Review of a minibinder against transmembrane protein 256 homolog

Target, the transmembrane protein 256 homolog from Multicrustacea: MVGDSYNWLWNNPVTREVARCPKVVGDLLHWGYSKGSGQEVVTKVVEVVPTDMINIPSYARWFVRLAGVSGASAVALGAYGAHVFYRREYPEELKQVYETANRYHFLHTLALLGVPLCRRPRVAGSLIVAGTAIFCGTCYYYALTGSKNVRQYTPYGGMLLIIGWLAMIL

Starting binder, 63 residues: SKKEYKEFVKKQLEQQTKEAVAMLRVLRVQAPRAGEDGERIMFAASGHVLAQQAHLASAVFDD

Predicted structure:
Amino acid sequence: MVGDSYNWLWNNPVTREVARCPKVVGDLLHWGYSKGSGQEVVTKVVEVVPTDMINIPSYARWFVRLAGVSGASAVALGAYGAHVFYRREYPEELKQVYETANRYHFLHTLALLGVPLCRRPRVAGSLIVAGTAIFCGTCYYYALTGSKNVRQYTPYGGMLLIIGWLAMIL
Amino acid sequence: SKKEYKEFVKKQLEQQTKEAVAMLRVLRVQAPRAGEDGERIMFAASGHVLAQQAHLASAVFDD
């Protein structure tokens, strides 16, 4: 029973995508294998050097920090959903709203990590942060309390997210 | 409705896996443009995805 989740994690597409990035794999192994070796271990990795290198502005690093906070909360709320909330005899609507909130929370946390790489990080990042907070926050509130007091604001959060995604393209 | 609960969580896991793969592919292509900062972004994204999957898979398979 315990081994089934381990086997699934090992064989899933996400693990394959992570394995296709040698630097990420090397960093993970460094974390788990040889802390005492420091930085003297030289891994020869053939990098594809892009033709259009960029410098991330210092303010955009705050979006990465916000993504870290958002990511931690998304994982915690997802664990609560999977182990507690979905097991209860709540109306199916509330479970679906919670699942949607957590899925969007997770997805837009990843998007926020990518914001520093776009042309207009300040615009896109602000829209994604605000949209995620409003959309996911109102959905979590509704799912966890059953109260529709703030539900009217959920569509506005969704609109901010759409605009944020468009800003990432432009 | 223990089977309904597991089916629900399994569906969530499958949907998030598809979305995560798409996002990681985009980041893998774009992150090198930012050098060391790109590496940090990729590491954070990979860690976040793996953590999210671990707790969902635990709920589905390790009953």
């Amino acid at each position: 029973m315990v081994g089934d989740s381990y086997n699934w994690l090992w064989n899933n597409p996400v693990t394959r995508e992570v394995a296709r990035c040698p630097k990420v794999v090397g960093d993970l192994l460094h974390w788990g294998y040889s802390k005492g070796s420091g930085q003297e271990v030289v891994t020869k990795v053939v990098e594809v050097v892009p033709t259009d290198m960029i410098n991330i502005p210092s303010y955009a690093r705050w979006f990465v920090r916000l993504a870290g906070v958002s990511g931690a909360s998304a994982v915690a709320l997802g664990a609560y959903g999977a182990h507690v909330f979905y097991r209860r005899e709540y109306p199916e609507e509330l479970k679906q709203v919670y699942e949607t909130a957590n899925r969007y929370h997770f997805l837009h946390t990843l998007a926020l990590l990518g914001v520093p790489l776009c042309r207009r990080p300040r615009v896109a990042g602000s829209l994604i942060v605000a949209g995620t907070a409003i959309f996911c926050g109102t959905c979590y509130y509704y799912a966890l309390t059953g109260s529709k007091n703030v539900r009217q604001y959920t569509p506005y959060g969704g609109m901010l997210l759409i605009i944020g995604w468009l800003a990432m393209i432009l | 409705s223990k089977k309904e609960y597991k089916e629900f969580v399994k569906k969530q896991l499958e949907q998030q896996t598809k979305e995560a793969v798409a996002m990681l592919r985009v980041l893998r292509v774009q992150a090198p443009r930012a050098g060391e900062d790109g590496e940090r972004i990729m590491f954070a994204a990979s860690g976040h995805v793996l953590a999210q999957q671990a707790h969902l898979a635990s709920a589905v398979f390790d009953d």

The site was a broad, mostly helical surface spanned by the binder's two helices. A nonpolar patch around target V14, V75, F106 and L110 was flanked by charged residues such as E17 and R103. The binder's ends lay near target W8 and A82 to R87, and its turn met the target loop carrying D52, I54 and I56. Every structure and binding outcome here was computed, and none was measured. Each variant was made from the reference, the best design so far, and compared with it.

1. H48->L replaced a histidine in the binder's second helix that lay against target G71, F106, T109 and L110. With this mutation, predicted affinity rose, and the variant became the reference. Leucine kept only the G71 and F106 contacts, so the gain probably came from no longer burying a polar ring in nonpolar surroundings.

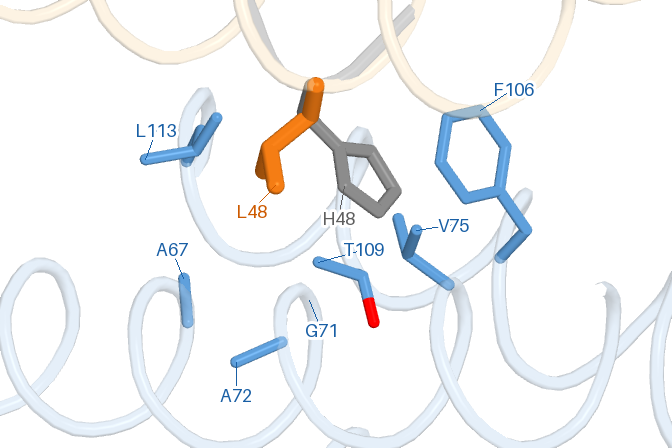
H48->L, with the old side chain in gray, the new one in orange and target residues, including G71, F106 and T109, in blue. Each close-up shows one of several predicted models, with close polar atoms joined by dashes; only those that persist from model to model count as bonds in the text.

2. R33->V and D37->R altered both sides of the turn. Binder R33 had touched target P50, D52 and I54, hydrogen-bonding to the backbone of the last two, while D37 touched target I56 and formed a salt bridge with R61. By the model's reckoning, this was a far weaker binder than the reference. It could not be placed reliably, perhaps because valine weakened the hold on the loop while the new arginine repelled target R61.

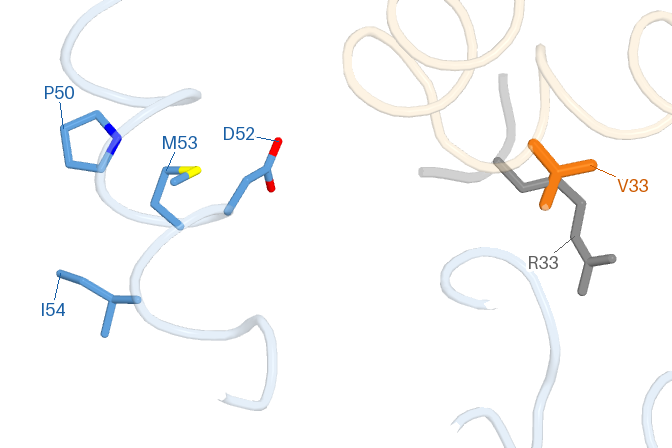
R33->V beside target P50, D52, M53 and I54.

3. Y5->K, M23->L and F43->E came together. Binder Y5 had rested on target Y86 and R87 and hydrogen-bonded to A82 and R87; M23 had touched target L107, L110, A111 and W165; F43 had met target L28. The variant was expected to fall short of the reference in binding. On the target, lysine retained only R87, leucine reached only L107 and L110, and glutamate grazed K23. Reduced nonpolar contact at any of these positions could have been responsible.

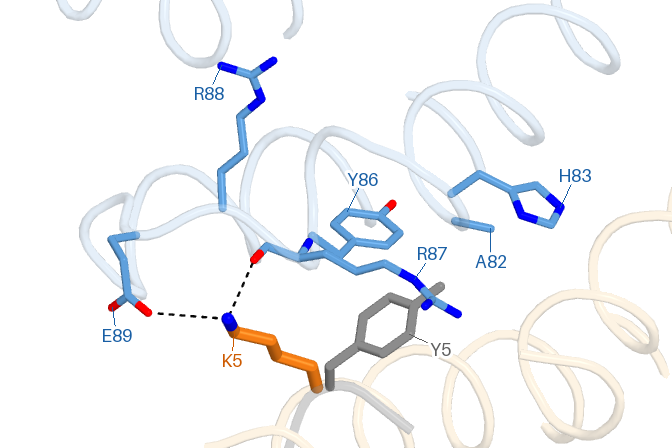
Y5->K beside target A82, H83, Y86 and R87.

4. R33->W alone replaced the arginine that met target P50, D52 and I54. The predicted direction for binding was downward. Tryptophan kept the I54 contact and its backbone pairing but lost P50 and D52, suggesting that aromatic bulk could not replace arginine's long, polar reach.

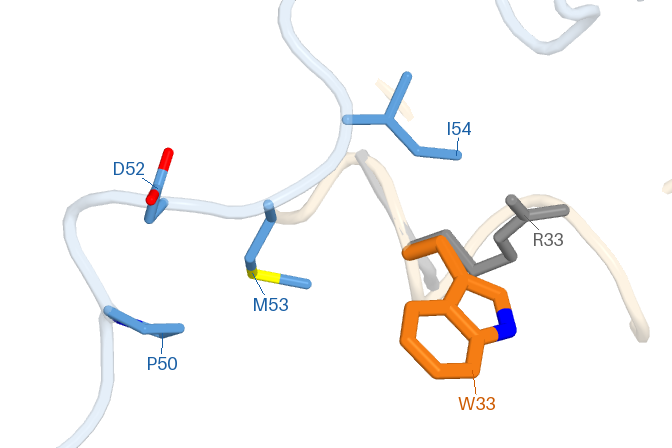
R33->W at the target loop residues P50, D52 and I54.

5. V21->T and V29->A changed the first helix, where V21 had touched target P13, V14 and E17 and V29 had no lasting partner. The modeled complex suggested tighter binding, and both mutations joined H48->L in the reference. Threonine kept target P13 and E17, and alanine stayed off the interface. A hydroxyl may have suited the charged neighborhood, but the contacts did not explain the gain or assign it to either mutation.

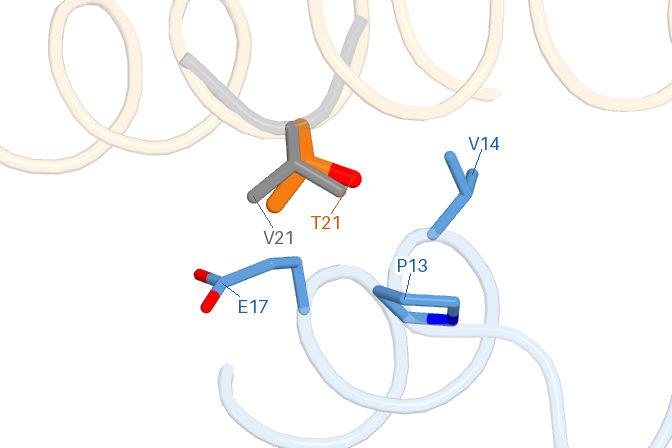
V21->T beside target P13, V14 and E17.

6. V49->Y enlarged a second-helix residue seated among target V14, F106 and L110. With this mutation, predicted affinity fell sharply. Tyrosine only brushed F106, and binder R25 lost its salt bridge to target E17. The ring was probably too large for the space and disturbed the nearby fit.

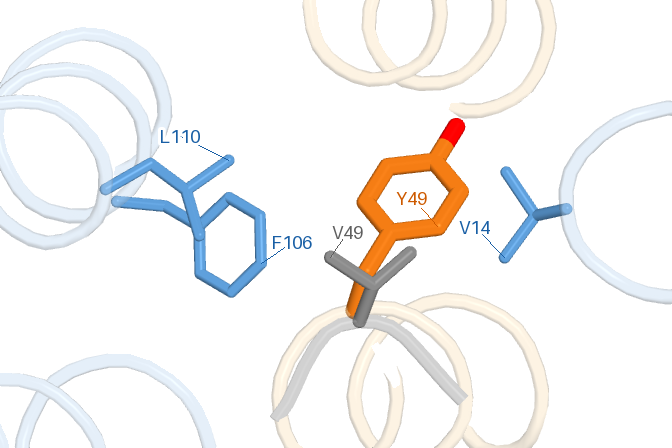
V49->Y among target V14, F106 and L110.

7. A57->Q lengthened a residue late in the second helix that had only grazed target S5 and W8. The model judged the variant a weaker binder than the reference. Glutamine settled against W8, but binder R25 again lost its pairing with target E17. That distant loss may have outweighed the local gain.

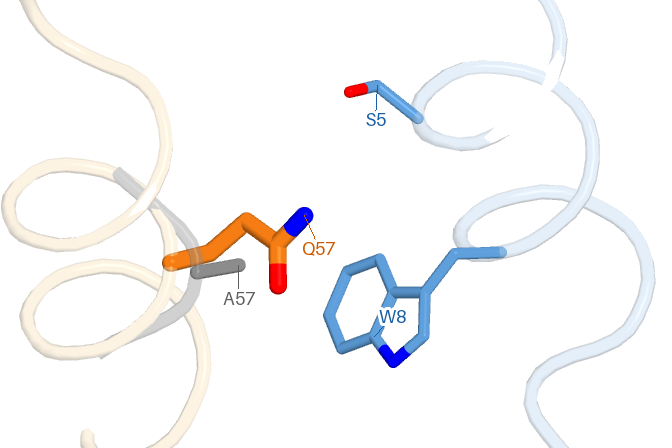
A57->Q beside target S5 and W8.

8. R33->L removed an arginine that, in this reference, touched target D52 and I54 and hydrogen-bonded to the L117 backbone. The variant was expected to bind less well than the reference. Leucine preserved the contact and backbone pairing with I54 but lost the other partners. As with tryptophan, the missing charged tip was the likely cause.

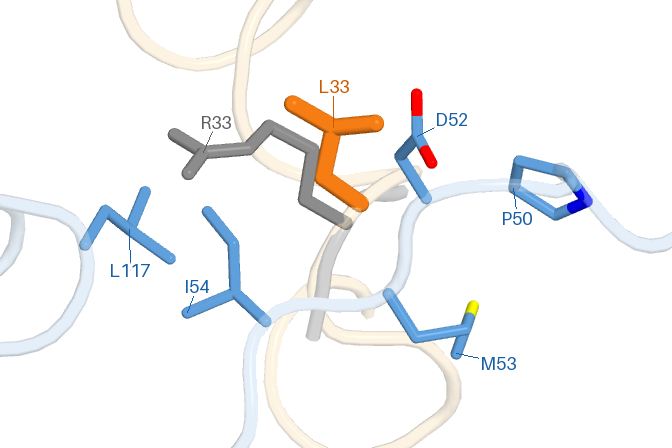
R33->L with target D52, I54 and L117.

9. Y5->F and R33->M changed opposite ends of the first helix. The tyrosine had hydrogen-bonded to target A82 and R87, and the arginine to target L117. Predicted binding moved steeply downward. Phenylalanine still lay against target Y86 and R87, and methionine still paired with target I54, but the bonds to A82, R87 and L117 were gone. Losing polar anchors at both ends plausibly compounded the cost.

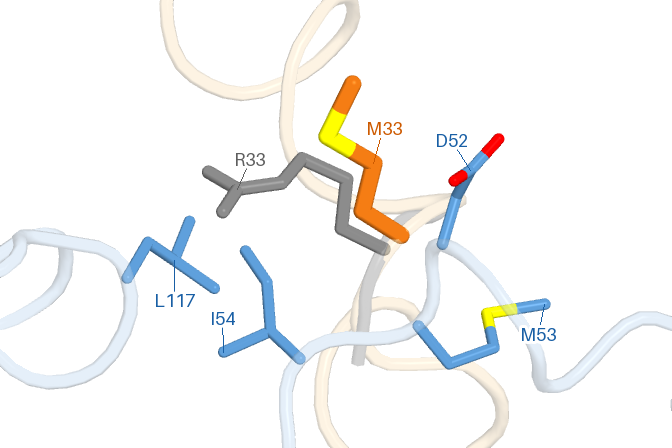
R33->M with target D52, M53, I54 and L117.

10. Y5->W and A44->Y enlarged the residue at target A82, Y86 and R87 and a second-helix alanine at target L113. The modeled complex suggested essentially unchanged binding, so the reference stayed. Tryptophan kept its Y86 and R87 contacts and the hydrogen bond to A82, though not the one to R87. Tyrosine added target V64. Either both were tolerated or their effects cancelled.

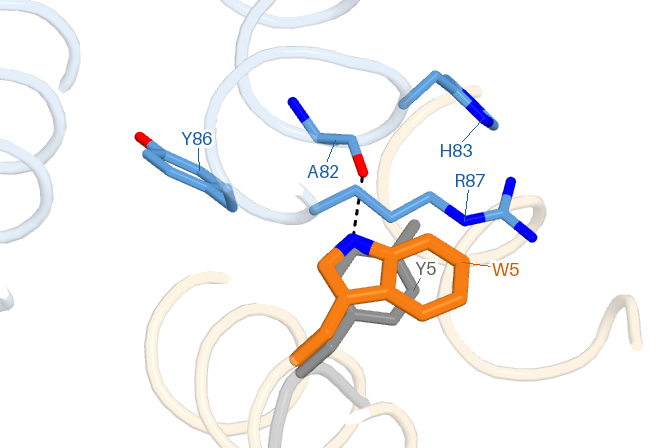
Y5->W beside target A82, H83, Y86 and R87.

11. F8->H and R28->W both lay in the first helix. F8 had touched target Y86, K95, Q96 and E99, while R28 had formed a salt bridge with target E17 and touched R20 and C21. With the pair, predicted affinity dropped greatly. Histidine retained only Y86 and Q96, and tryptophan met target V18 and C21 without the salt bridge. Either the reduced packing or the lost charge pair could have mattered.

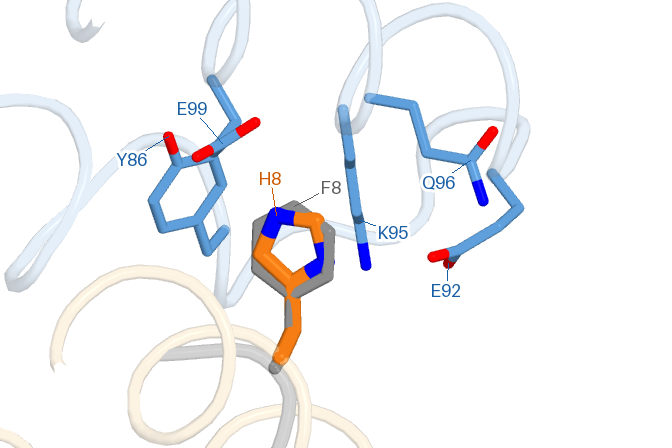
F8->H among target Y86, K95, Q96 and E99.

12. L24->P and F43->V replaced a first-helix leucine in light contact with target V14 and V18 and a second-helix ring resting on target D27 and L28. By the model's reckoning, the variant bound far more weakly than the reference. No dependable arrangement of the complex emerged. Proline probably disrupted the helix, and the smaller valine may have added to the loss.

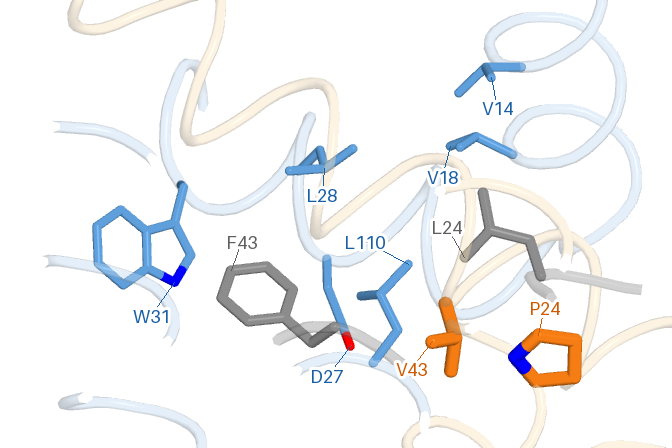
F43->V and L24->P laid onto the earlier design's pose, with target V14, V18, D27 and L28.

13. Q16->N, E19->K and R25->P changed the first helix. Q16 had skimmed target R103 and F106, while E19 and R25 had formed salt bridges with target R103 and E17, respectively. The variant was expected to fall far short of the reference in binding. Asparagine had no stable contact, lysine touched target L107 but brought positive charge near R103, and proline touched E17 without a salt bridge. Repulsion and helix distortion were both plausible causes.

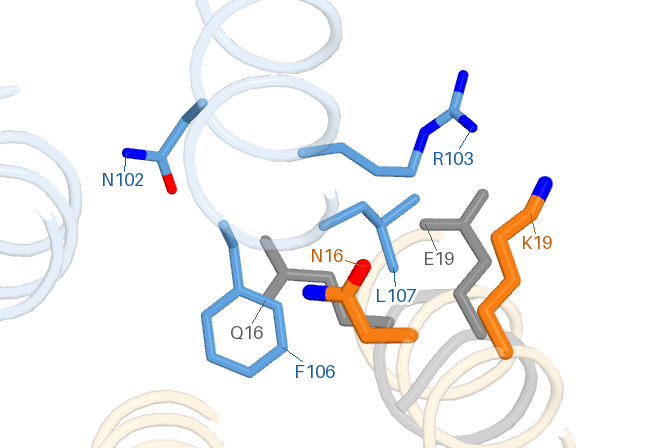
E19->K and Q16->N beside target R103, F106 and L107.

14. E19->D, D37->E and H55->F spanned both helices. The acids had paired with target R103 and R61, respectively, and H55 had touched target G78 and A79, its backbone bonding to H83. Predicted binding moved upward, and all three mutations entered the reference. Phenylalanine lay against target V75 and A79 and kept the H83 bond, while binder A59 gained contact with H83. Aspartate grazed target R103 and L107, and glutamate rested on target I56. Both salt bridges had vanished, making better nonpolar packing a plausible explanation, although no mutation was tested alone.

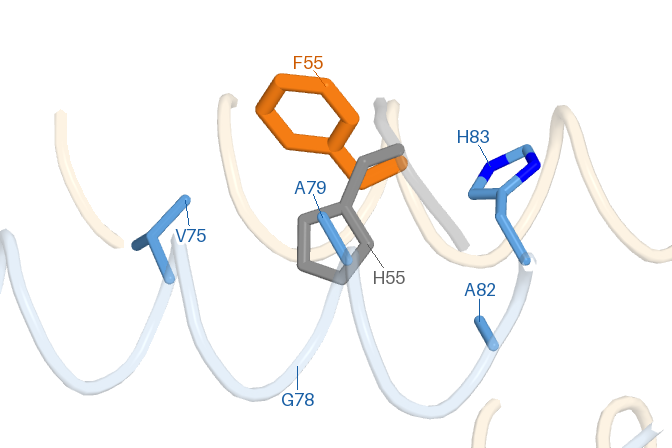
H55->F beside target V75, G78, A79 and H83.

15. L24->F and A59->L enlarged a leucine now touching target E17 and a second-helix alanine against target A82 and H83. The modeled complex suggested much looser binding. Phenylalanine added target V18 and C21, but leucine kept only A82, and binder F55 and S58 lost their hydrogen bonds to target H83. Crowding near H83 may have been responsible, though the new ring could also have shifted the fit.

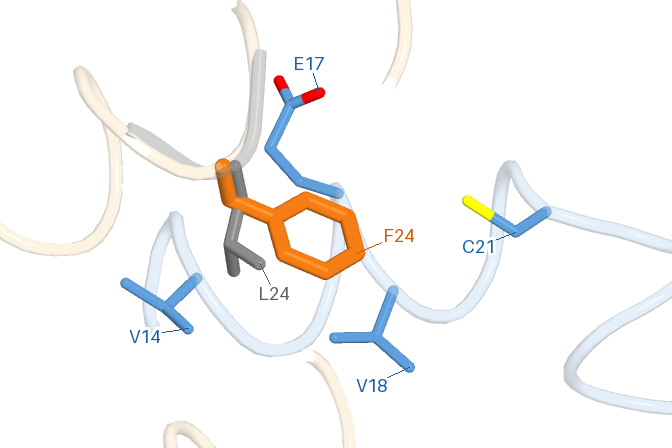
L24->F among target V14, E17, V18 and C21.

16. L13->F and A20->L added bulk to the first helix, where L13 had touched target W8 and A20 had lightly met target V14 and L110. With these mutations, predicted affinity fell. Phenylalanine stayed on W8, and leucine reached target F106, which binder V49 no longer touched. Leucine may have displaced a better-fitting neighbor, but contacts were also gained elsewhere, leaving the cause uncertain.

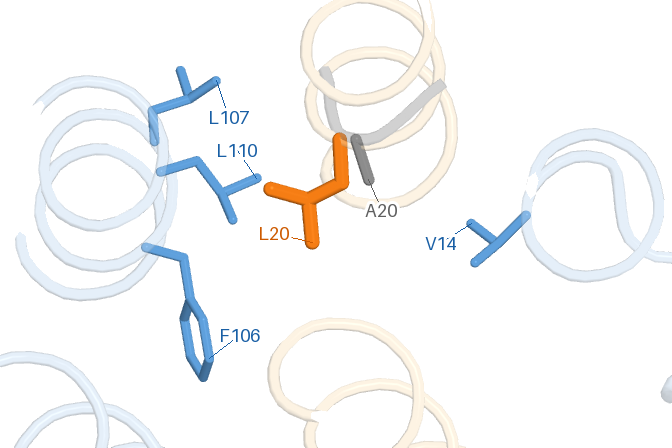
A20->L among target V14, F106, L107 and L110.

The best design was variant 14, carrying E19->D, V21->T, V29->A, D37->E, H48->L and H55->F. It was predicted to bind far better than the starting binder, with a confidently modeled interface.

Final binder: SKKEYKEFVKKQLEQQTKDATAMLRVLRAQAPRAGEEGERIMFAASGLVLAQQAFLASAVFDD

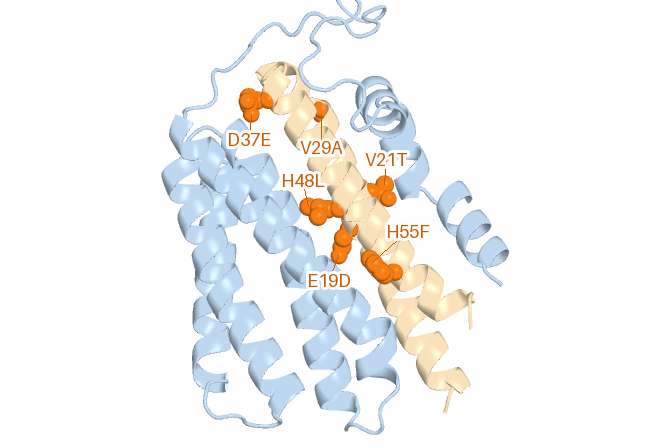
The final complex, with the target in pale blue, the binder in pale orange and the side chains that differ from the start as orange spheres.

The predictions favored nonpolar side chains of fitting size against target V14, G71, V75, F106 and L110. Leucine at binder position 48 was the only gain isolated, and valine at 49 was strongly preferred to tyrosine. Binder F55 and T21 belonged to favorable combinations, as did D19 and E37, whose predecessors' salt bridges appeared dispensable.

Around that core, the predictions favored specific polar anchors. Arginine at binder position 33, beside target D52 and I54, outperformed every replacement tried. Less direct evidence supported a hydrogen-bonding aromatic at position 5, positive residues at 25 and 28 facing target E17, and keeping binder F8, M23 and F43 for packing. The predictions argued against proline within the first helix, positive charge facing target R61 or R103, and added bulk at binder positions 49 and 57. Larger residues at 13, 20, 24 and 59 also fared poorly, though they were tried only in pairs.